# A helical minibinder at the loop and helix face of an AlpA family regulator

A glycine in a short loop is the most distinctive residue of this site: having no side chain, it leaves the backbone open to an approaching partner. The target is an AlpA family transcriptional regulator from Alphaproteobacteria, possibly a single domain of it, and the binder is a 92-residue miniprotein. Every structure and every verdict on binding here is computed, and nothing has been measured.

Target sequence: MQKKKVTNATPMAGITKVLLTIPEFLSSTGIGRSLFYEEVKAGRIKIIKVGARTLIPATEPMAWVARLSGDTA

Starting binder sequence: SKILVRVGFRYVKDWRKNHKRMEKEVNGPNPEELLAQAKSQLALAKFFLKVLEKKKSKAKEHKKAMRELKEAIKKLKKLIKRLEKKVAEQNQ

In silico complex, binder last:
Amino acid sequence: MQKKKVTNATPMAGITKVLLTIPEFLSSTGIGRSLFYEEVKAGRIKIIKVGARTLIPATEPMAWVARLSGDTA
Amino acid sequence: SKILVRVGFRYVKDWRKNHKRMEKEVNGPNPEELLAQAKSQLALAKFFLKVLEKKKSKAKEHKKAMRELKEAIKKLKKLIKRLEKKVAEQNQ
Repeated sequence: MQKKKVTNATPMAGITKVLLTIPEFLSSTGIGRSLFYEEVKAGRIKIIKVGARTLIPATEPMAWVARLSGDTA
Repeated sequence: SKILVRVGFRYVKDWRKNHKRMEKEVNGPNPEELLAQAKSQLALAKFFLKVLEKKKSKAKEHKKAMRELKEAIKKLKKLIKRLEKKVAEQNQ
């Protein structure tokens, strides 16, 4: 069996998903939509607009927590 | 910080709803993705518990939030064990 047309130079963690949808971000963090939008409006959660869609870097859950932890004080 | 405590309380408010949704998906087609999500949530729950424990507040809201976080951690650990089994079975 082979995975056609894939050159499998597999990096470490994170290779399967680079961007999250809003539901995926909520699932990854366990937060509700209301908090998500508040944090986006405040600039504490970074997003990427792709056409009409809002996506979030897969690294953002950890980055968001790091920013809350003390770099903004 | 006050922002971090507030975010922790908001996390606590929604965890049961999100956990029930994840439990419905345990037998779904993507247990590896759900496992990664559960591990991420566990790390966050532990982080917020540490934040609230550091405040050492006796306020009723703090005590309730800490109890809820401990319950969330317990449930997430059980969910992760179930998902690890599913992933192992899928990869045989």

The glycine is G30, in the target's G30–I31–G32 loop. Before it lie S27, S28 and T29; after it comes a helix carrying L35, E38 and E39, followed by R44. A later helix presents the largely nonpolar P61, M62, W64, V65 and L68, along with S69. The binder's first helix runs from R44 to the loop, and its second from S27 to S69. Substitutions always refer to the binder, and each design is compared with the incumbent, the best design so far.

## The first helix and its neighbours

The first design, R10K/D14Y, has a loss of binding as its predicted consequence. In the incumbent, binder R10 forms a salt bridge with target E38, hydrogen-bonds to S34 and rests against L35, while binder D14 touches I31 and bonds to the backbone of G32. The variant cannot be placed reliably. Lysine offers fewer hydrogen bonds than arginine and tyrosine may crowd the loop, but their effects cannot be separated.

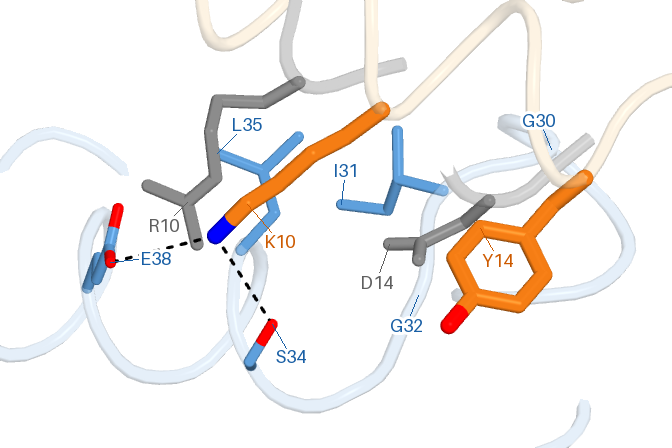
R10K/D14Y beside target G32, S34, L35 and E38, with old side chains gray, new ones orange and target residues blue, as in all close-ups. In every panel, a dashed line is a polar contact in that particular model; only those that persist from model to model count as bonds in the text.

D14W/N18S is likely, relative to the incumbent, to be detrimental to binding. It replaces the binder residues that bond to the target backbone at G32 and G30, and no dependable complex emerges. Tryptophan may be too bulky for the loop, or serine too short to reach it.

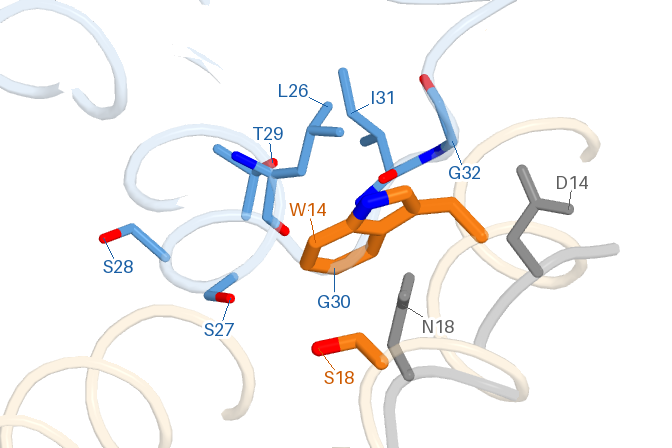
D14W/N18S laid onto the earlier pose, near target G30, I31 and G32.

R21E pushes predicted binding downward. Binder R21 only grazes target S27, yet with glutamate there the binding mode becomes uncertain. So marginal a contact does not explain the result.

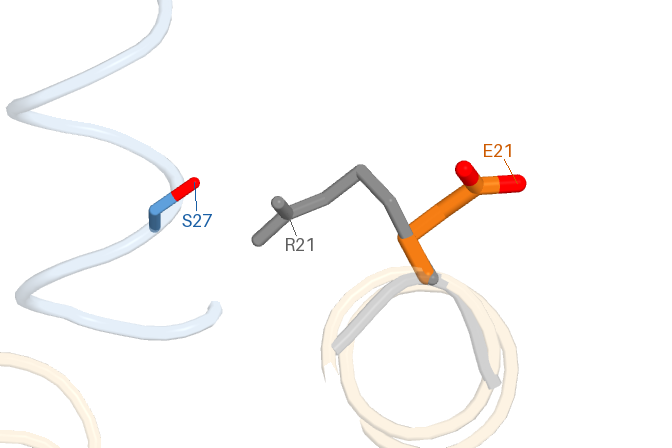
R21E laid onto the earlier pose, near target S27.

For N18E, the computed consequence is a loss. Binder N18 lies against target G30 and hydrogen-bonds to its backbone, whereas the glutamate variant finds no convincing placement. An amide can donate a hydrogen bond to a backbone carbonyl and a carboxylate cannot, which may be the difficulty.

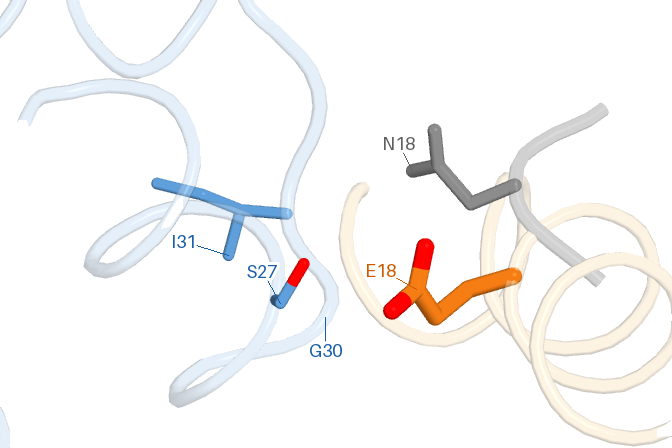
N18E beside target S27, G30 and I31.

V7Y/Q37Y is expected to be detrimental to binding. Binder V7 fits against target W64 and L68, and binder Q37, on the second helix, lies over S27 and S28. With tyrosine at both, the model settles on no trustworthy arrangement. Either ring could be too large for its place.

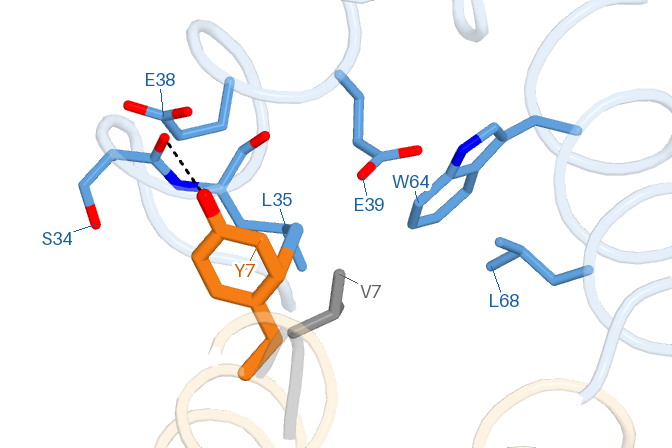
V7Y beside target L35, W64 and L68.

R6E moves modelled binding downward. Binder R6 forms a salt bridge with target E38, although it also sits near the like-charged R44. The variant is not docked with any certainty, plausibly because it brings a negative charge up to the acidic pair E38 and E39.

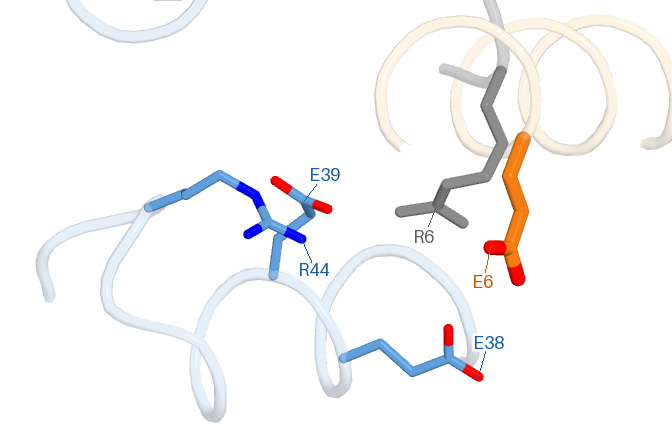
R6E beside target E38, E39 and R44.

The predicted result of Y11D/L44K is weaker complex formation. Binder Y11 covers target T29, G30 and I31, and binder L44 lies between T29 and V65. No reliable complex forms once both are charged, perhaps because burying a charge without a partner is costly. The starting design remains the incumbent.

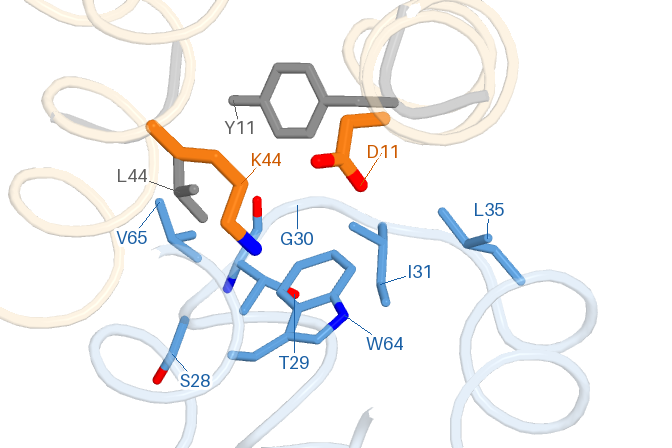
Y11D/L44K laid onto the earlier pose, near target T29, G30, I31 and V65.

## The approach to S27 and G30

N18H is likely to be strongly beneficial for binding. Asparagine touches target G30 and bonds to its backbone; histidine keeps the contact with G30, reaches L26 and bonds instead to the backbone of I31. The imidazole ring presumably suits this exposed backbone by combining a flat packing surface with polar nitrogens. This design becomes the incumbent.

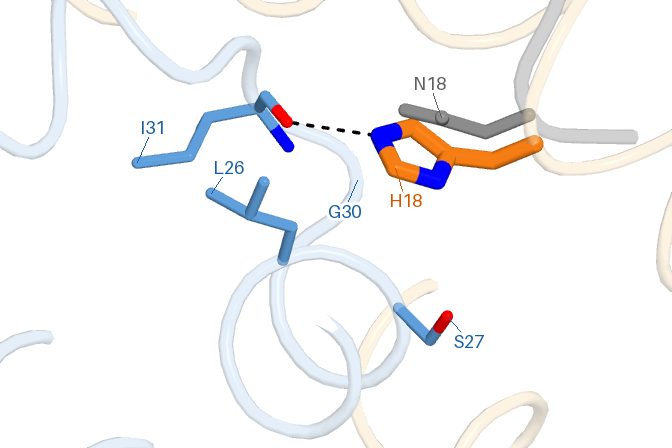
N18H beside target L26, G30 and I31.

Q37N drives predicted binding sharply downward. Binder Q37 rests on target S27 and S28, and shortening it by a methylene leaves the complex without a credible pose. Reduced reach may contribute, though the contacts hardly account for so large an effect.

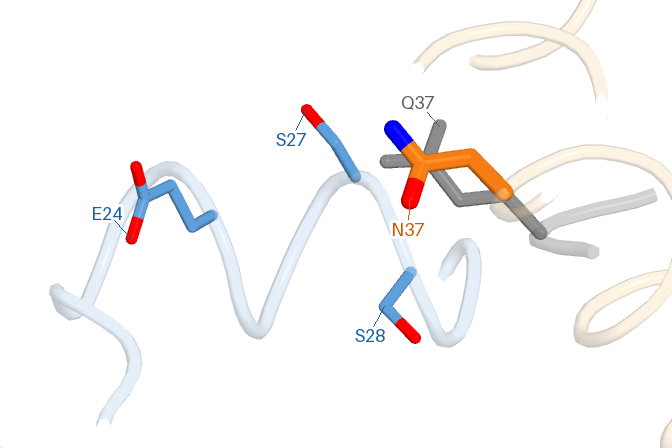
Q37N beside target E24, S27 and S28.

For H18L, the modelled consequence is a large loss. Histidine's contacts with target L26, G30 and the I31 backbone give way to an unresolved binding mode. Leucine has comparable bulk but no polar atoms in its side chain, suggesting that bulk alone does not satisfy this loop.

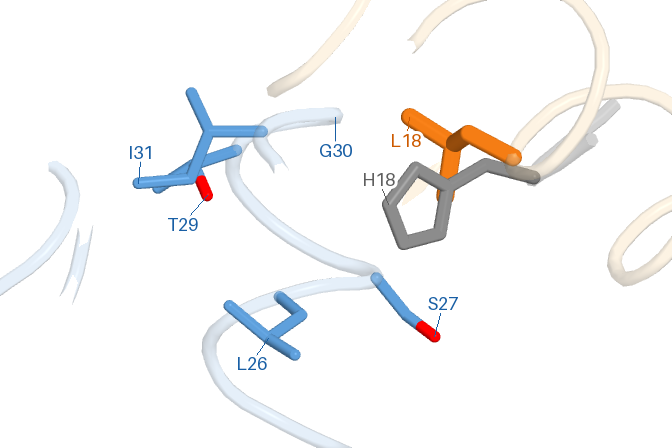
H18L laid onto the earlier pose, near target L26, G30 and I31.

## The W64 helix and the edges of the site

F48W is expected to benefit binding. Binder F48 makes no lasting contact with the target, whereas tryptophan reaches V65. Elsewhere, binder A43 meets M62 and binder Q37 leaves S28. The larger ring probably spans a gap to this nonpolar helix, and W48 is carried forward alongside H18.

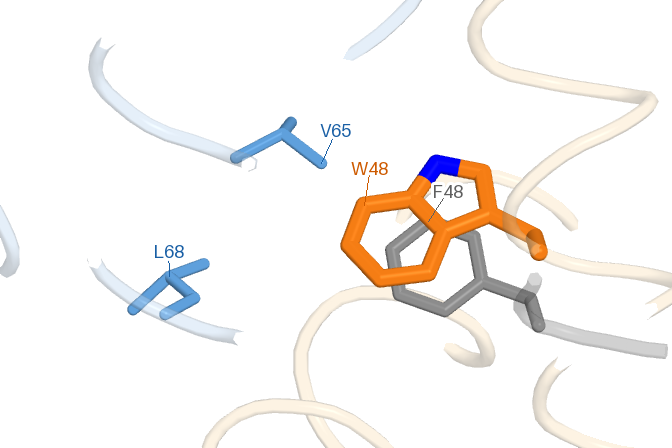
F48W beside target V65 and L68.

H18N/Q37N sends computed binding steeply downward. Binder H18 engages target L26, G30 and I31, and binder Q37 touches S27; with asparagine at both, the binder cannot be positioned reliably. The earlier result for Q37N alone suggests it could be enough to cause this, but the pair does not isolate it.

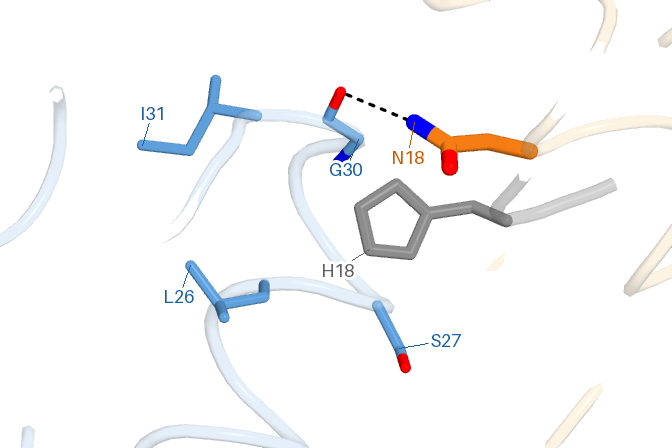
H18N beside target L26, S27, G30 and I31.

I3E/V7T has a gain in binding as its predicted consequence. Binder I3 merely leans on target R44, while glutamate keeps that contact and adds a salt bridge, despite lying near the like-charged E39. Threonine, almost the same shape as valine, preserves the contacts that position 7 now makes with L35, W64 and L68. In addition, binder S1 bonds to the L68 backbone, L44 reaches P61 and W48 reaches W64. The new charge pair is an appealing explanation, but neither substitution is tested alone. Both pass into the incumbent.

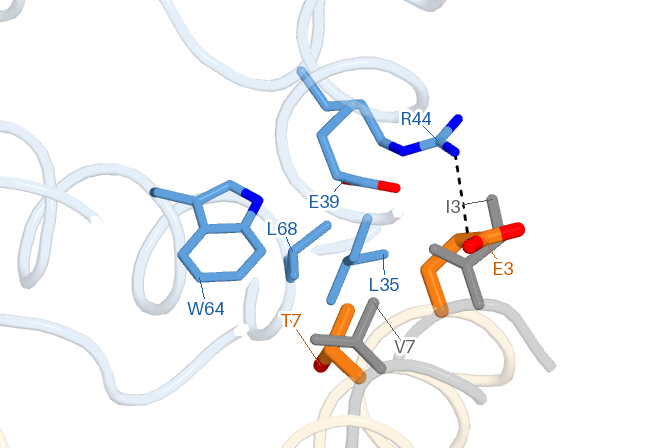
I3E/V7T beside target L35, E39, R44, W64 and L68.

## The loop and its flanking serines

H18N is likely, relative to this incumbent, to be neutral for binding. Asparagine still touches target G30 and bonds to the backbone of L26 in place of I31. Binder M22 gains a contact with S27, while E3 stops packing against R44 and W48 leaves V65. Histidine's earlier advantage thus appears to depend on the surrounding sequence, and either neutral polar residue can serve here. The incumbent keeps H18.

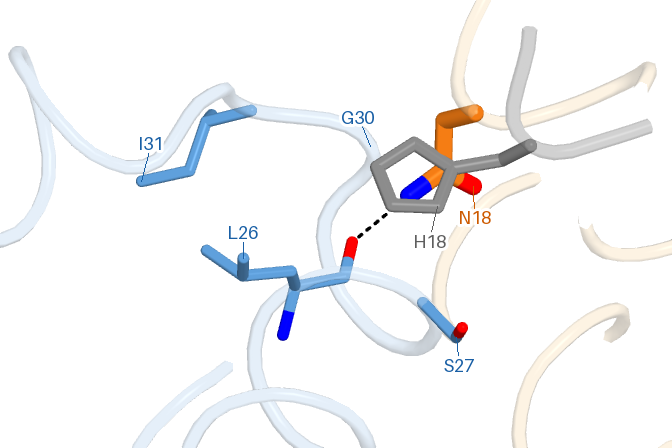
H18N beside target L26, S27, G30 and I31.

Q37N, applied to the same incumbent, pushes predicted binding far downward. This time the complex is resolved, and asparagine touches target S27 just as glutamine does. The differences lie elsewhere: binder H18 gains packing against I31, but S1 loses its bond to L68 and T7 leaves W64. The shorter side chain may alter how the whole binder sits, although the local contact offers no explanation.

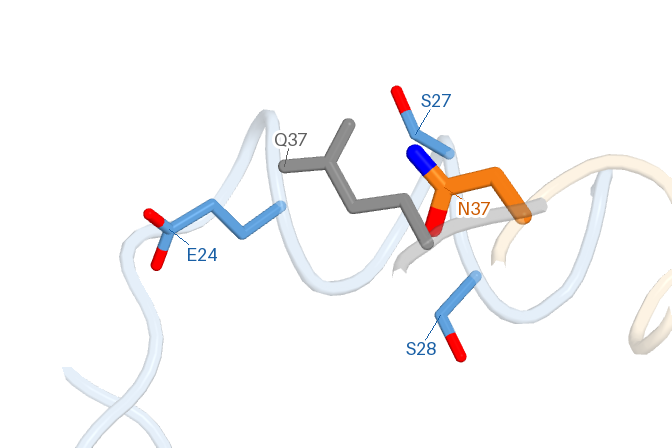
Q37N beside target E24, S27 and S28.

For Y11F/Q37N, the computed consequence is a gain. Binder Y11 lies against target T29 and G30, whereas phenylalanine settles on I31; position 37 continues to touch S27. The backbone of binder W15 now bonds to that of G30, W48 reaches L68, and K55 bonds to the S69 backbone. Binder E3 loses its packing against R44, and R6 loses salt bridges with E38 and E39, which are evidently dispensable here.

Since Q37N alone is strongly unfavorable in the same background, Y11F accounts for the reversal. Removing the hydroxyl may let the ring sit against the nonpolar I31 and bring the backbones together. Whether F11 would do as well with Q37 is untested, and both substitutions are carried forward.

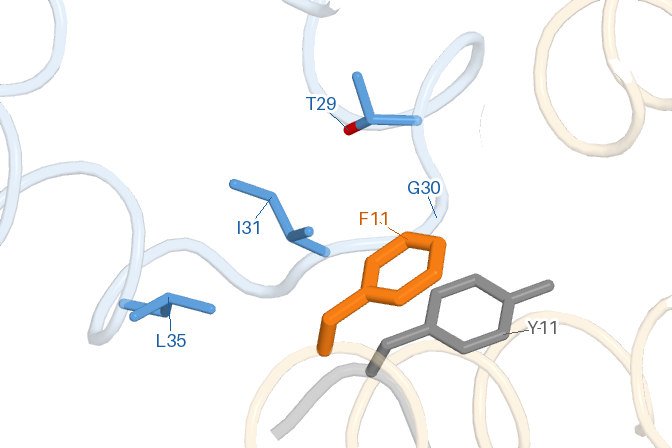
Y11F beside target T29, G30, I31 and L35.

V51I is expected to be strongly detrimental to binding. Binder V51 touches target S69, but isoleucine holds no stable contact and the binder shifts. Although binder H18 gains I31 and F47 gains S69, both F11 and D14 lose their packing against I31, and the W15–G30 backbone bond disappears. A single extra methylene seems enough to change the seating and disturb the distant loop.

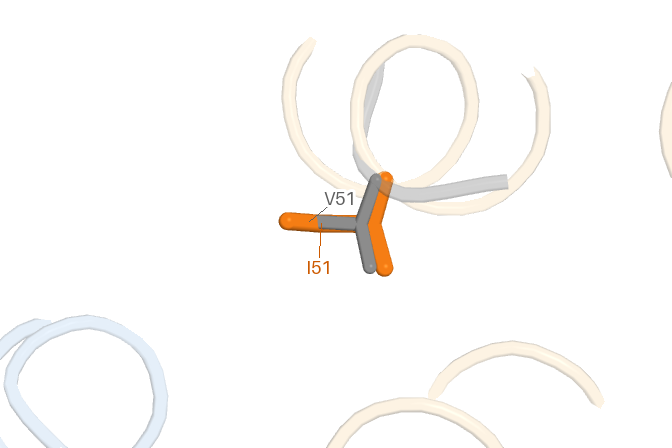
V51I with the old binder laid onto the new pose, where no target residue is close enough to be drawn.

F11N moves modelled binding sharply downward. The contact between phenylalanine and target I31 is replaced by a complex too uncertain to interpret. A small amide probably cannot cover this nonpolar side chain as a ring does, a reading consistent with the earlier Y11D/L44K design.

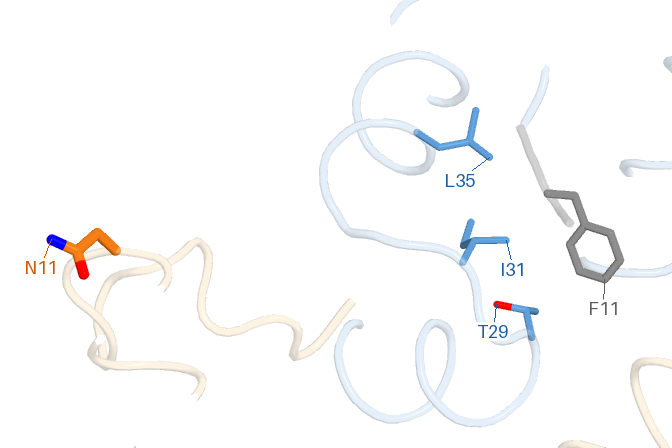
F11N laid onto the earlier pose, near target T29, I31 and L35.

## The interface as a whole

The best design overall is the one produced by Y11F/Q37N, which differs from the start by I3E/V7T/Y11F/N18H/Q37N/F48W. Its interface is modelled with confidence, and it is predicted to bind far better than the starting design.

Final binder sequence: SKELVRTGFRFVKDWRKHHKRMEKEVNGPNPEELLANAKSQLALAKFWLKVLEKKKSKAKEHKKAMRELKEAIKKLKKLIKRLEKKVAEQNQ

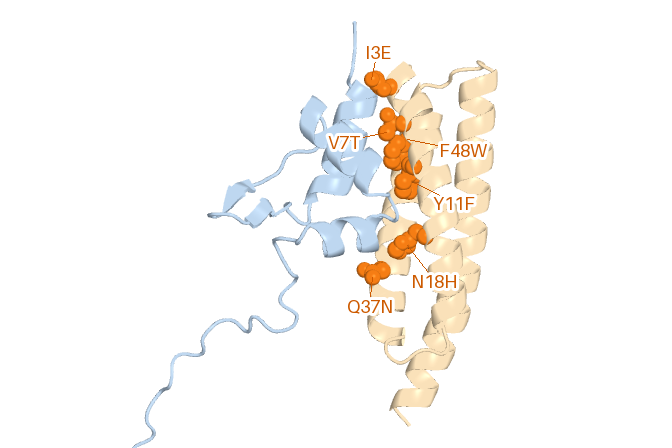
The whole final complex, with the target pale blue, the binder pale orange and side chains that differ from the start as orange spheres.

At the target's loop, the predictions favor a nonpolar ring at binder position 11 against I31, surrounded by groups that hydrogen-bond to exposed backbone. In the final model, binder D14 bonds to G32, the W15 backbone to G30, and Q41 to S27 and S28. Position 18 is best served by a neutral polar side chain, histidine or, in a suitable background, asparagine. Position 37 prefers glutamine while Y11 is present, and asparagine succeeds only in the company of F11.

Along the target's W64 helix, the predictions favor tryptophan at binder position 48, covering W64, V65 and L68, and compact side chains at 7 and 51. Binder L4, L44 and F47 complete this nonpolar surface. At the edge, the favored design pairs binder R10 with target E38 and binder E3 with target R44, though neither pairing is tested in isolation.

The predictions disfavor glutamate at binder positions 6, 18 and 21, leucine at 18, asparagine at 11 and isoleucine at 51. Large aromatics at 7, 14 and 37 and charges at 11 and 44 also appear best avoided, with the caveat that each is seen only alongside another substitution.